User: What is the target, and where does the binder sit on it?

Model: The target is peptide methionine sulfoxide reductase MsrB from Gammaproteobacteria, an enzyme that repairs oxidized methionine. The site is mostly loops, with some helix and strand, and mixes aromatic and charged side chains. All structures and outcomes here are computed rather than measured.

User: These are the starting sequences.

Target: MKKINENLTPEELFVLKDKGTERPFTGKFDSFFEDGIYKCKNCDAELFRSDSKYDAGCGWPSFFEAANEKAIKYKEDNSIFGRPRTEILCASCDGHLGHVFEDGPKEKTGLRYCVNSISIDFDKEKNN

Binder, a 94-residue minibinder: RRVTDAEFDREFDEIEAEYRRWDAAGFAVGRVPRPTAEFDDEGPDIFAVLVELVDQLLGPDAVRQFVAAIERRRFRSRADAKRFARRFVRQLDQ

Backbone model:
Amino acid sequence: MKKINENLTPEELFVLKDKGTERPFTGKFDSFFEDGIYKCKNCDAELFRSDSKYDAGCGWPSFFEAANEKAIKYKEDNSIFGRPRTEILCASCDGHLGHVFEDGPKEKTGLRYCVNSISIDFDKEKNN
Amino acid sequence: RRVTDAEFDREFDEIEAEYRRWDAAGFAVGRVPRPTAEFDDEGPDIFAVLVELVDQLLGPDAVRQFVAAIERRRFRSRADAKRFARRFVRQLDQ
């Protein structure tokens, strides 16, 4: 993980640096659907747009696509026997975000970016 | 069948161990939807562990079904809840 923000809490470090997973249904953004941009909690890089957020019902914030082609880094995760997963990282700072799965909405990308609320922050869109 | 009992138990133990580290560090915890239960006063919230396990093994459709199944059910022990989840996973994985 690159250039760790000194203001991160121990909880944020446990997830972003140590690759912990927040418990399901506990995250600030799990049941949150406001217009805006989700950014990396560590480095403020733009990661997801609100218009890609959907209710997967699984207990974590879910998105069907990244904010742009350069937002997310992907890494194979073989921690589960016989069931490889793809870890998603902030491409700018390598902070751990969660995993991406191929069980997302088929009418969109077919992908589910399953993200820890602790790894991200939200900037509300201002439209006046 | 894709998931054996041994694979289920191994992954259960890994998730539970991570949640113990979370609790030992004193981090904030929330509550998952769950049935009425008096036994879950030791160790990590069993239902949080089981929900994450179901998502990892079977995905969000299975999680929605699992949450619905446990919300109206009574469990007598952590072992009872784990046995139910194991049966649930094996039935849905077919």
């Amino acid at each position: 993980m690159k250039k760790i923000n000194e203001n991160l809490t121990p909880e944020e470090l446990f997830v972003l640096k140590d690759k912990g997973t927040e418990r399901p249904f506990t995250g600030k953004f799990d049941s949150f659907f406001e217009d805006g941009i989700y950014k990396c909690k560590n480095c403020d890089a733009e990661l997801f747009r609100s218009d890609s957020k959907y209710d997967a019902g699984c207990g974590w914030p879910s998105f069907f696509e990244a904010a742009n082609e350069k937002a997310i880094k992907y890494k194979e995760d073989n921690s589960i026997f016989g069931r490889p997963r793809t870890e998603i990282l902030c491409a700018s700072c390598d902070g751990h975000l969660g995993h991406v799965f191929e069980d997302g909405p088929k009418e969109k990308t077919g992908l589910r970016y399953c993200v820890n609320s602790i790894s991200i922050d939200f900037d509300k869109e201002k439209n006046n | 069948r894709r998931v054996t009992d041994a694979e289920f138990d191994r992954e259960f133990d890994e998730i539970e161990a991570e949640y113990r580290r979370w609790d030992a560090a004193g981090f904030a915890v929330g509550r998952v939807p769950r049935p009425t239960a008096e036994f879950d006063d030791e160790g990590p919230d069993i239902f949080a562990v089981l929900v994450e396990l179901v998502d990892q093994l079977l995905g969000p459709d299975a999680v929605r079904q699992f949450v619905a199944a446990i919300e109206r059910r009574r469990f007598r022990s952590r072992a009872d809840a784990k046995r139910f989840a194991r049966r649930f996973v094996r039935q849905l994985d077919q």

Each step is compared with the incumbent, the best design so far. What happens on swapping binder Arg64 to Leu?

Model: It comes out behind in the prediction. Arg64, in the third helix, hydrogen-bonds to the backbone of target Ala56 and rests against Gly57. Leucine keeps the Gly57 contact but cannot make that bond, which probably explains the loss, despite new contacts elsewhere.

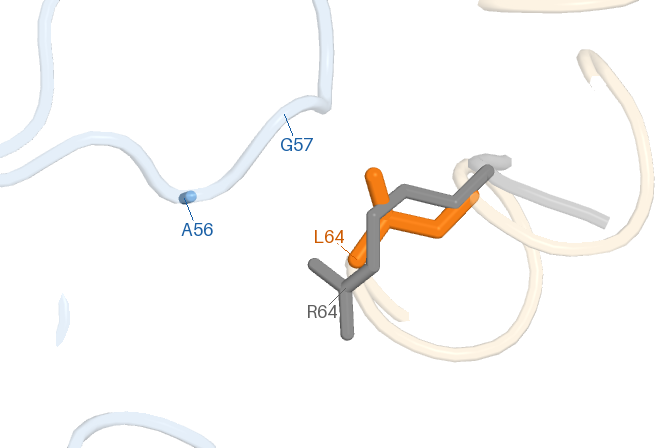
Binder Arg64 to Leu by target Ala56 and Gly57, with the old side chain gray, the new one orange and target residues blue. Each close-up shows one of several predicted models, with close polar atoms joined by dashes; the text counts only contacts that most of the models share.

User: What about Phe27 to His, in the binder's loop?

Model: The prediction puts it behind. Phe27 lies against target Pro10, Glu11 and Phe14. Histidine loses Phe14, and binder Trp22 loses target Glu22. A smaller, more polar ring seems a poorer match for this helical patch.

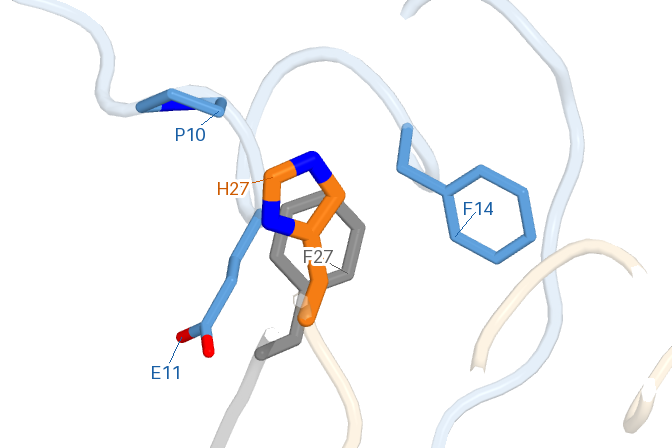
Binder Phe27 to His, with target Pro10, Glu11 and Phe14.

User: And Tyr19 to Trp together with Val29 to Ile?

Model: The pair comes out behind. Binder Tyr19, in the first helix, touches target Arg23 and hydrogen-bonds to it through its own backbone. Tryptophan spreads across target Glu22, Arg23 and Pro24 without that bond, while loop residue 29 now only grazes Arg23. Either swap could be responsible.

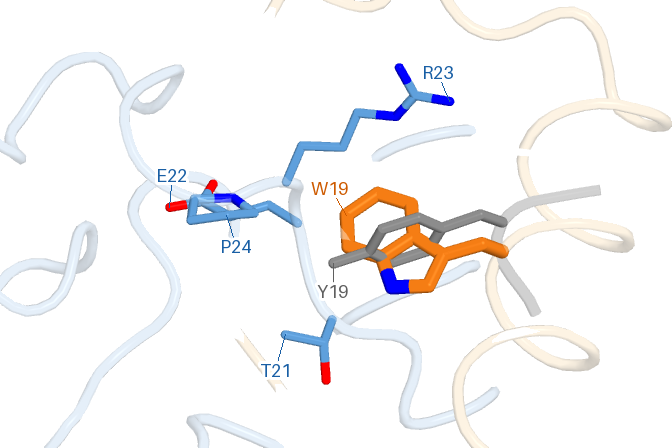
Binder Tyr19 to Trp, with target Thr21, Glu22, Arg23 and Pro24.

User: How does Asp23 to Met fare?

Model: It falls behind in the prediction. The binder's Asp23, in the first helix, forms a salt bridge with the target's Arg23. Neutral methionine finds no lasting contact, suggesting that this charge pairing matters.

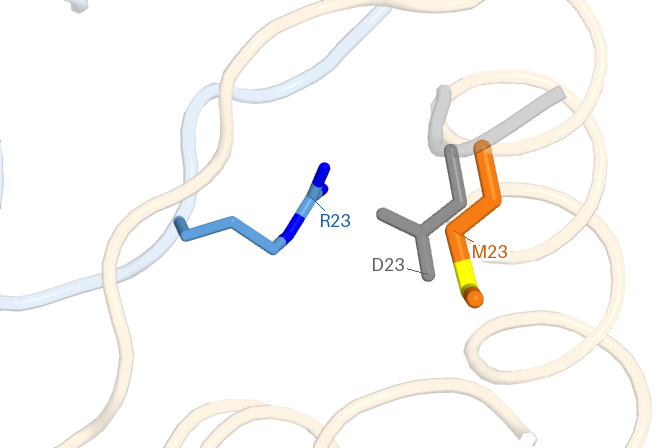
Binder Asp23 to Met, with target Arg23.

User: Suppose we swap Glu18 to Leu and Tyr19 to Phe.

Model: That comes out far behind, and the binder can no longer be placed reliably. In the incumbent, Glu18 touches target Phe14 and hydrogen-bonds to the Thr21 backbone, while Tyr19 holds target Arg23. Removing neighboring polar groups may be too much, but the blame cannot be divided.

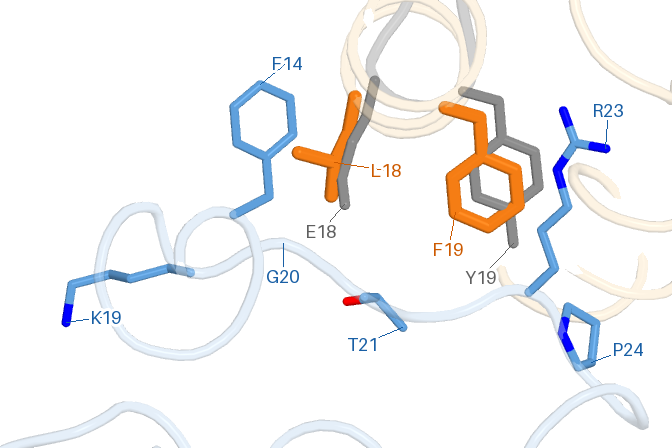
Binder Glu18 to Leu and Tyr19 to Phe, with target Phe14, Thr21 and Arg23 among the residues drawn.

User: What does Glu7 to Tyr do, early in the first helix?

Model: It comes out level in the prediction, so the incumbent stays. Glu7 only brushes target Phe81. Tyrosine meets Ile80, Phe81 and Arg83 and hydrogen-bonds to the Phe81 backbone. The contacts do not explain why this brings no gain.

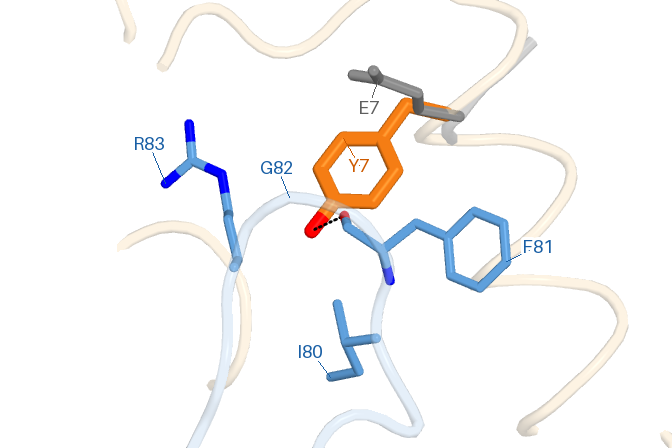
Binder Glu7 to Tyr, with target Ile80, Phe81, Gly82 and Arg83.

User: And Val32 to Leu, in the loop?

Model: The prediction has it about even. Valine touches target Pro24, whereas leucine touches Phe25, apparently trading one nonpolar contact for a comparable one.

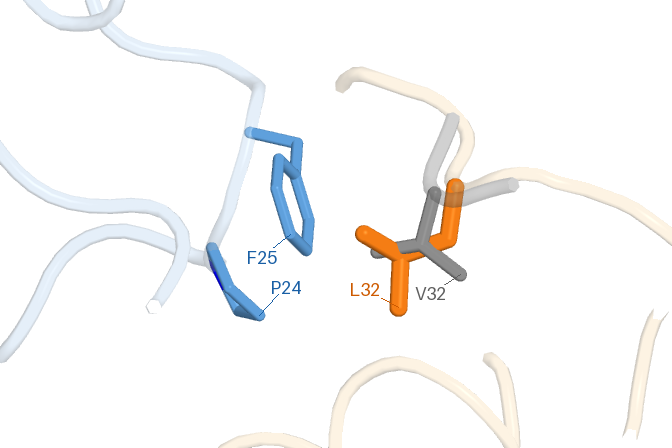
Binder Val32 to Leu, with target Pro24 and Phe25.

User: What about Phe27 to Arg with Gln56 to Ile?

Model: Together they come out behind. Arginine gives up target Pro10 and Phe14 and scarcely reaches Glu11. Binder residue 56, in the second helix, touches target Ile80 either way. Given the histidine result, losing Phe27 is the likelier cause, though this step does not isolate it.

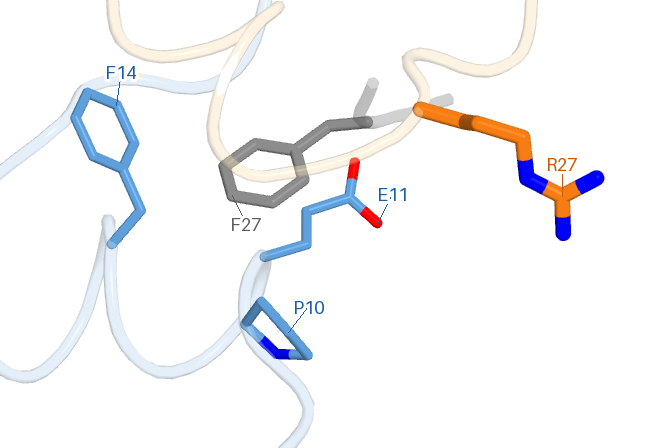
Binder Phe27 to Arg, with target Pro10, Glu11 and Phe14.

User: Does Val51 to Ile change anything?

Model: It finishes level with the incumbent. Both side chains reach from the second helix to target Pro24 and Phe25, so this nonpolar spot seems to tolerate an extra carbon without rewarding it.

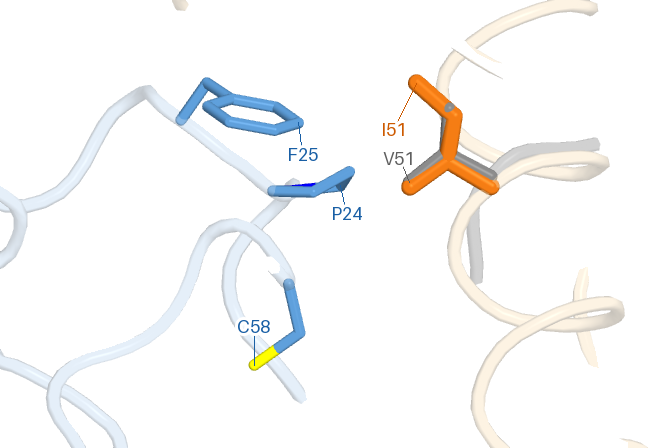
Binder Val51 to Ile, with target Pro24, Phe25 and Cys58.

User: Next is Arg10 to His with Tyr19 to Phe.

Model: This step lands behind in the prediction. Binder residue 10, in the first helix, trades a faint contact with target Phe81 for one with Ser79. Phe19 still touches target Arg23, but the backbone hydrogen bond is gone. That bond does not use tyrosine's hydroxyl, so any effect of the hydroxyl would be indirect, and His10 may contribute too.

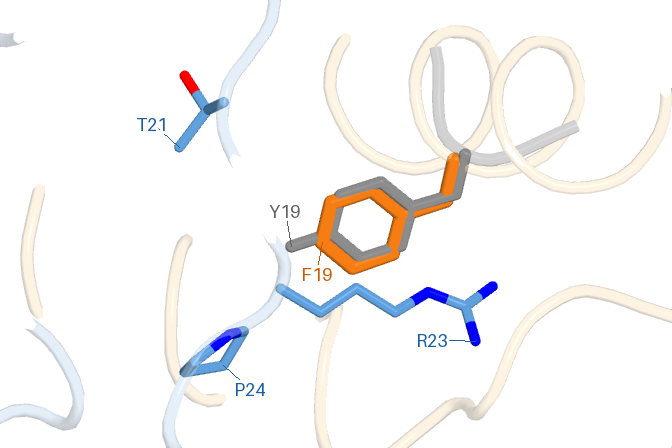
Binder Tyr19 to Phe, with target Thr21, Arg23 and Pro24.

User: How about Ala48 to Lys, in the second helix?

Model: It comes out far behind, with no dependable bound arrangement. Ala48 sits against target Arg23 and Pro24. A long, positive lysine plausibly crowds that spot and repels the arginine.

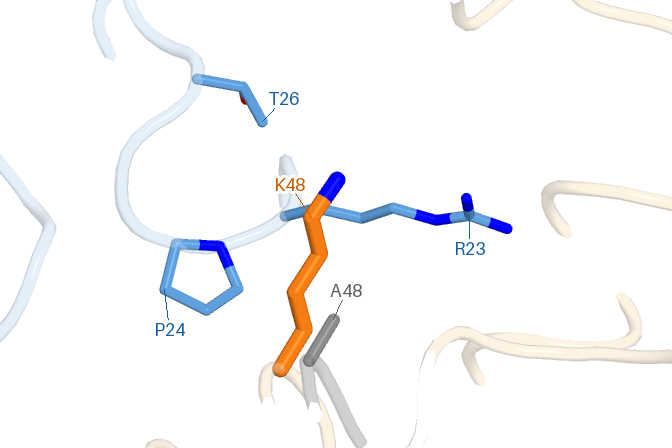
Binder Ala48 to Lys, with target Arg23, Pro24 and Thr26.

User: And Glu18 to Asp?

Model: The two come out about even. The shorter acid keeps the hydrogen bond to the target's Thr21 backbone but loses Phe14, which binder Arg21 now touches. Binder Gln56 also leaves target Ile80. The hydrogen bond may be the more important part of this position's job.

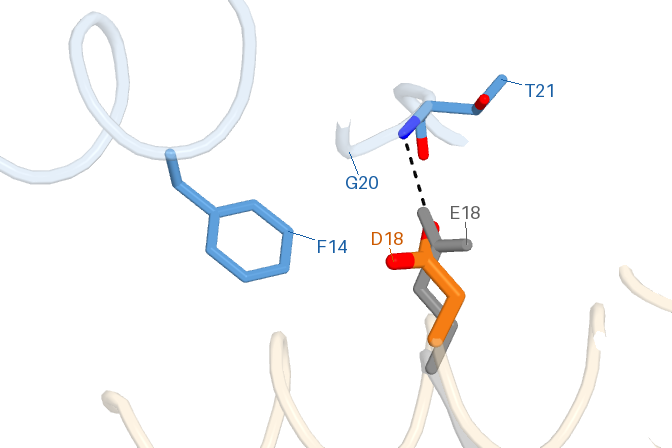
Binder Glu18 to Asp, with target Phe14, Gly20 and Thr21.

User: What happens with Pro60 to Phe plus Arg64 to Thr?

Model: The prediction puts this far behind and gives no trustworthy placement. Binder Pro60, in the third helix, fits against target Ala56, Asp103 and Arg112, where phenylalanine may be too bulky. Threonine is probably too short for Arg64's bond to the Ala56 backbone. Either or both could be at fault.

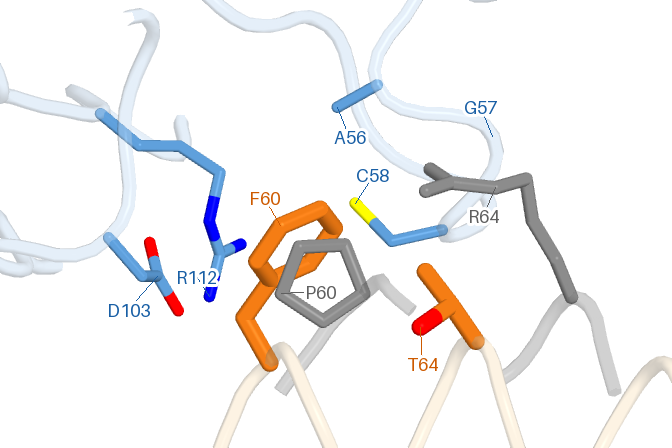
Binder Pro60 to Phe and Arg64 to Thr, with target Ala56, Gly57, Cys58, Asp103 and Arg112.

User: And Ala48 to Gly with Leu58 to Arg, both in the second helix?

Model: This pair comes out ahead in the prediction and becomes the incumbent. Glycine gives up target Arg23 and only skims Pro24. Leu58 has no stable target contact, while arginine just reaches target Arg83, a like charge. These contacts do not explain the gain, and neither swap can take the credit alone.

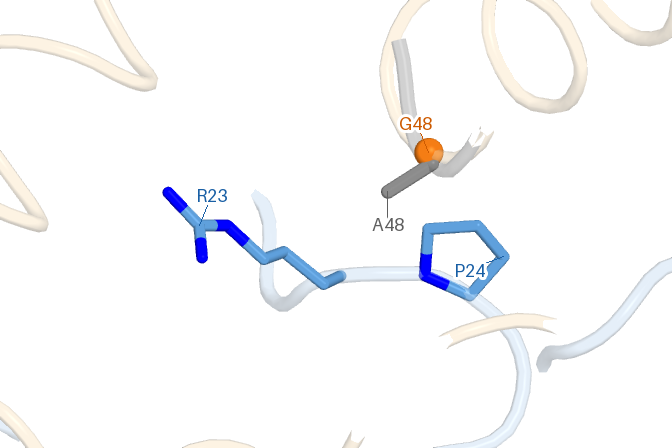
Binder Ala48 to Gly, with target Arg23 and Pro24.

User: From there, what about Arg10 to Met with Val67 to Phe?

Model: They come out behind. In this incumbent, binder Arg10 hydrogen-bonds to the target's Ser79 backbone and touches Phe81. Methionine touches Ile80 and Phe81 but loses the bond. Binder residue 67, in the third helix, meets target Phe25 either way. The lost bond or the added bulk could be the cost.

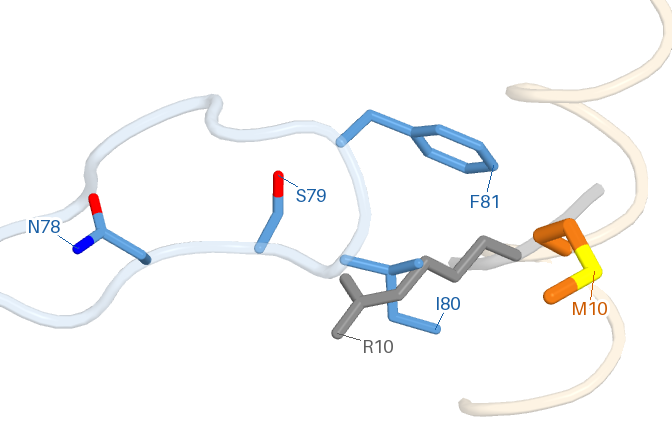
Binder Arg10 to Met, with target Asn78, Ser79, Ile80 and Phe81.

User: How do Asp23 to Arg and Val63 to Ser fare?

Model: They fall far behind in the prediction, leaving the binder's position uncertain. The first swap replaces the acidic partner of target Arg23 with a like charge. The second puts a small polar group where valine, in the third helix, touches target Cys58. Repulsion would fit the earlier methionine result, but serine's share is unknown.

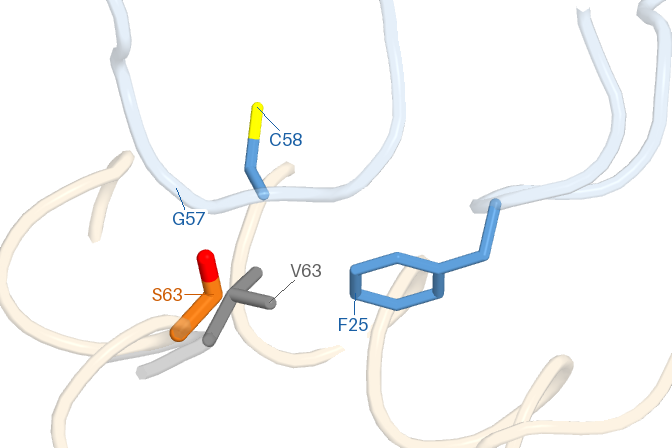
Binder Val63 to Ser, with target Phe25, Gly57 and Cys58.

User: What does Pro60 to Ala do?

Model: It comes out ahead and is carried forward as the incumbent. Alanine loses target Ala56, keeps Arg112, and now hydrogen-bonds through its backbone to Asp103. Proline has no backbone NH to donate, so freeing that group while staying small probably explains the gain.

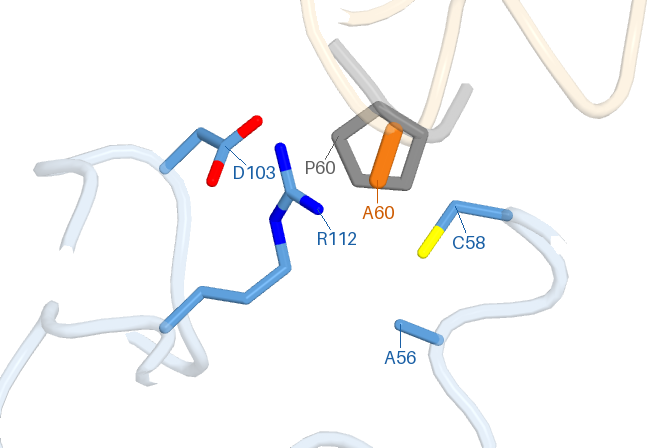
Binder Pro60 to Ala, with target Ala56, Cys58, Asp103 and Arg112.

User: And Glu11 to Gln, in the first helix?

Model: The prediction shows a tie, so the incumbent stays. Binder Glu11 hardly reaches target Ser79, while glutamine rests on Ile80. Elsewhere, binder Glu18 loses target Gly20 and binder Pro33 loses target Phe25. The charge here seems unimportant.

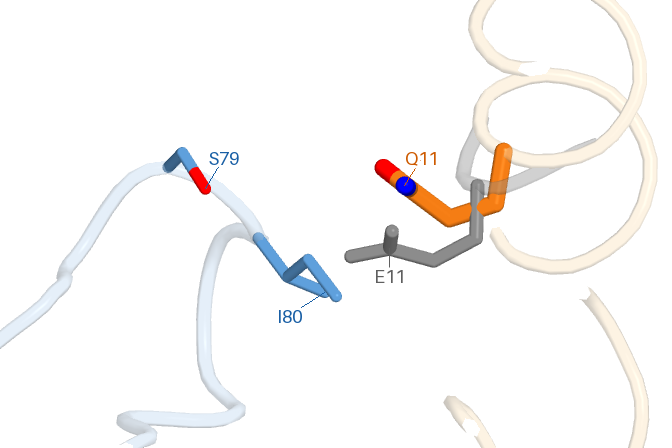
Binder Glu11 to Gln, with target Ser79 and Ile80.

User: What about Asp55 to Ser, in the second helix?

Model: It comes out level and is not kept. Serine still touches target Trp60 but loses the salt bridge to Arg112, and the same Gly20 and Phe25 contacts lapse. Unlike the bridge to target Arg23, this one appears dispensable.

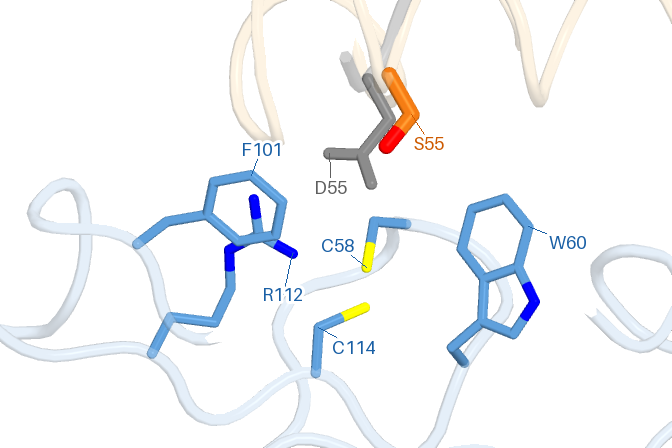
Binder Asp55 to Ser, with target Trp60 and Arg112 among the residues drawn.

User: Which design is best overall?

Model: The one carrying Ala48 to Gly, Leu58 to Arg and Pro60 to Ala. It comes out far ahead of the start in the prediction, with a confidently modelled interface.

Final binder: RRVTDAEFDREFDEIEAEYRRWDAAGFAVGRVPRPTAEFDDEGPDIFGVLVELVDQLRGADAVRQFVAAIERRRFRSRADAKRFARRFVRQLDQ

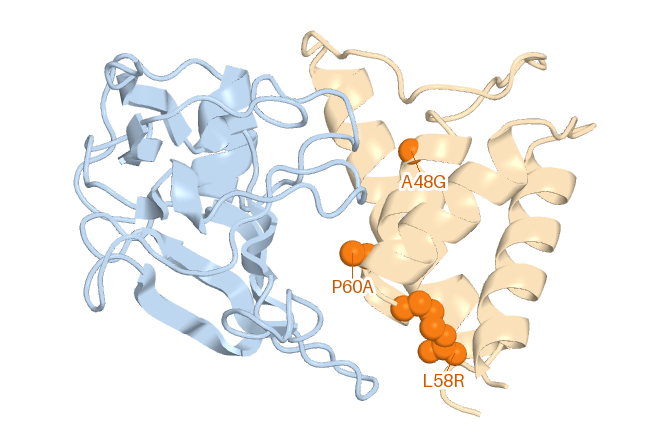
The whole final complex, with the target pale blue, the binder pale orange and side chains that differ from the start as orange spheres.

User: So what does this target want from a binder?

Model: The predictions favor an acid at binder position 23 facing target Arg23, and phenylalanine at 27 against the target's Pro10 and Phe14. Binder Trp22 covers target Phe14, Val15 and Ile118 alongside it, though no swap tests it. Tyrosine looks safest at 19, on evidence from paired swaps only.

They also favor hydrogen bonds involving backbone: binder Arg64 to target Ala56, binder Glu18 or Asp18 to target Thr21, and a small residue with a free NH at binder position 60 to target Asp103. Medium nonpolar side chains at binder positions 32 and 51 suit the target's Pro24 and Phe25. Binder position 48 seems best kept tiny, with glycine favored in combination with Arg58.

The predictions argue against positive charge beside target Arg23, against bulk at binder position 48 and possibly 60, and against trading those polar links for nonpolar side chains. Extra contact with the target's Ile80 and Phe81 brings no predicted gain by itself.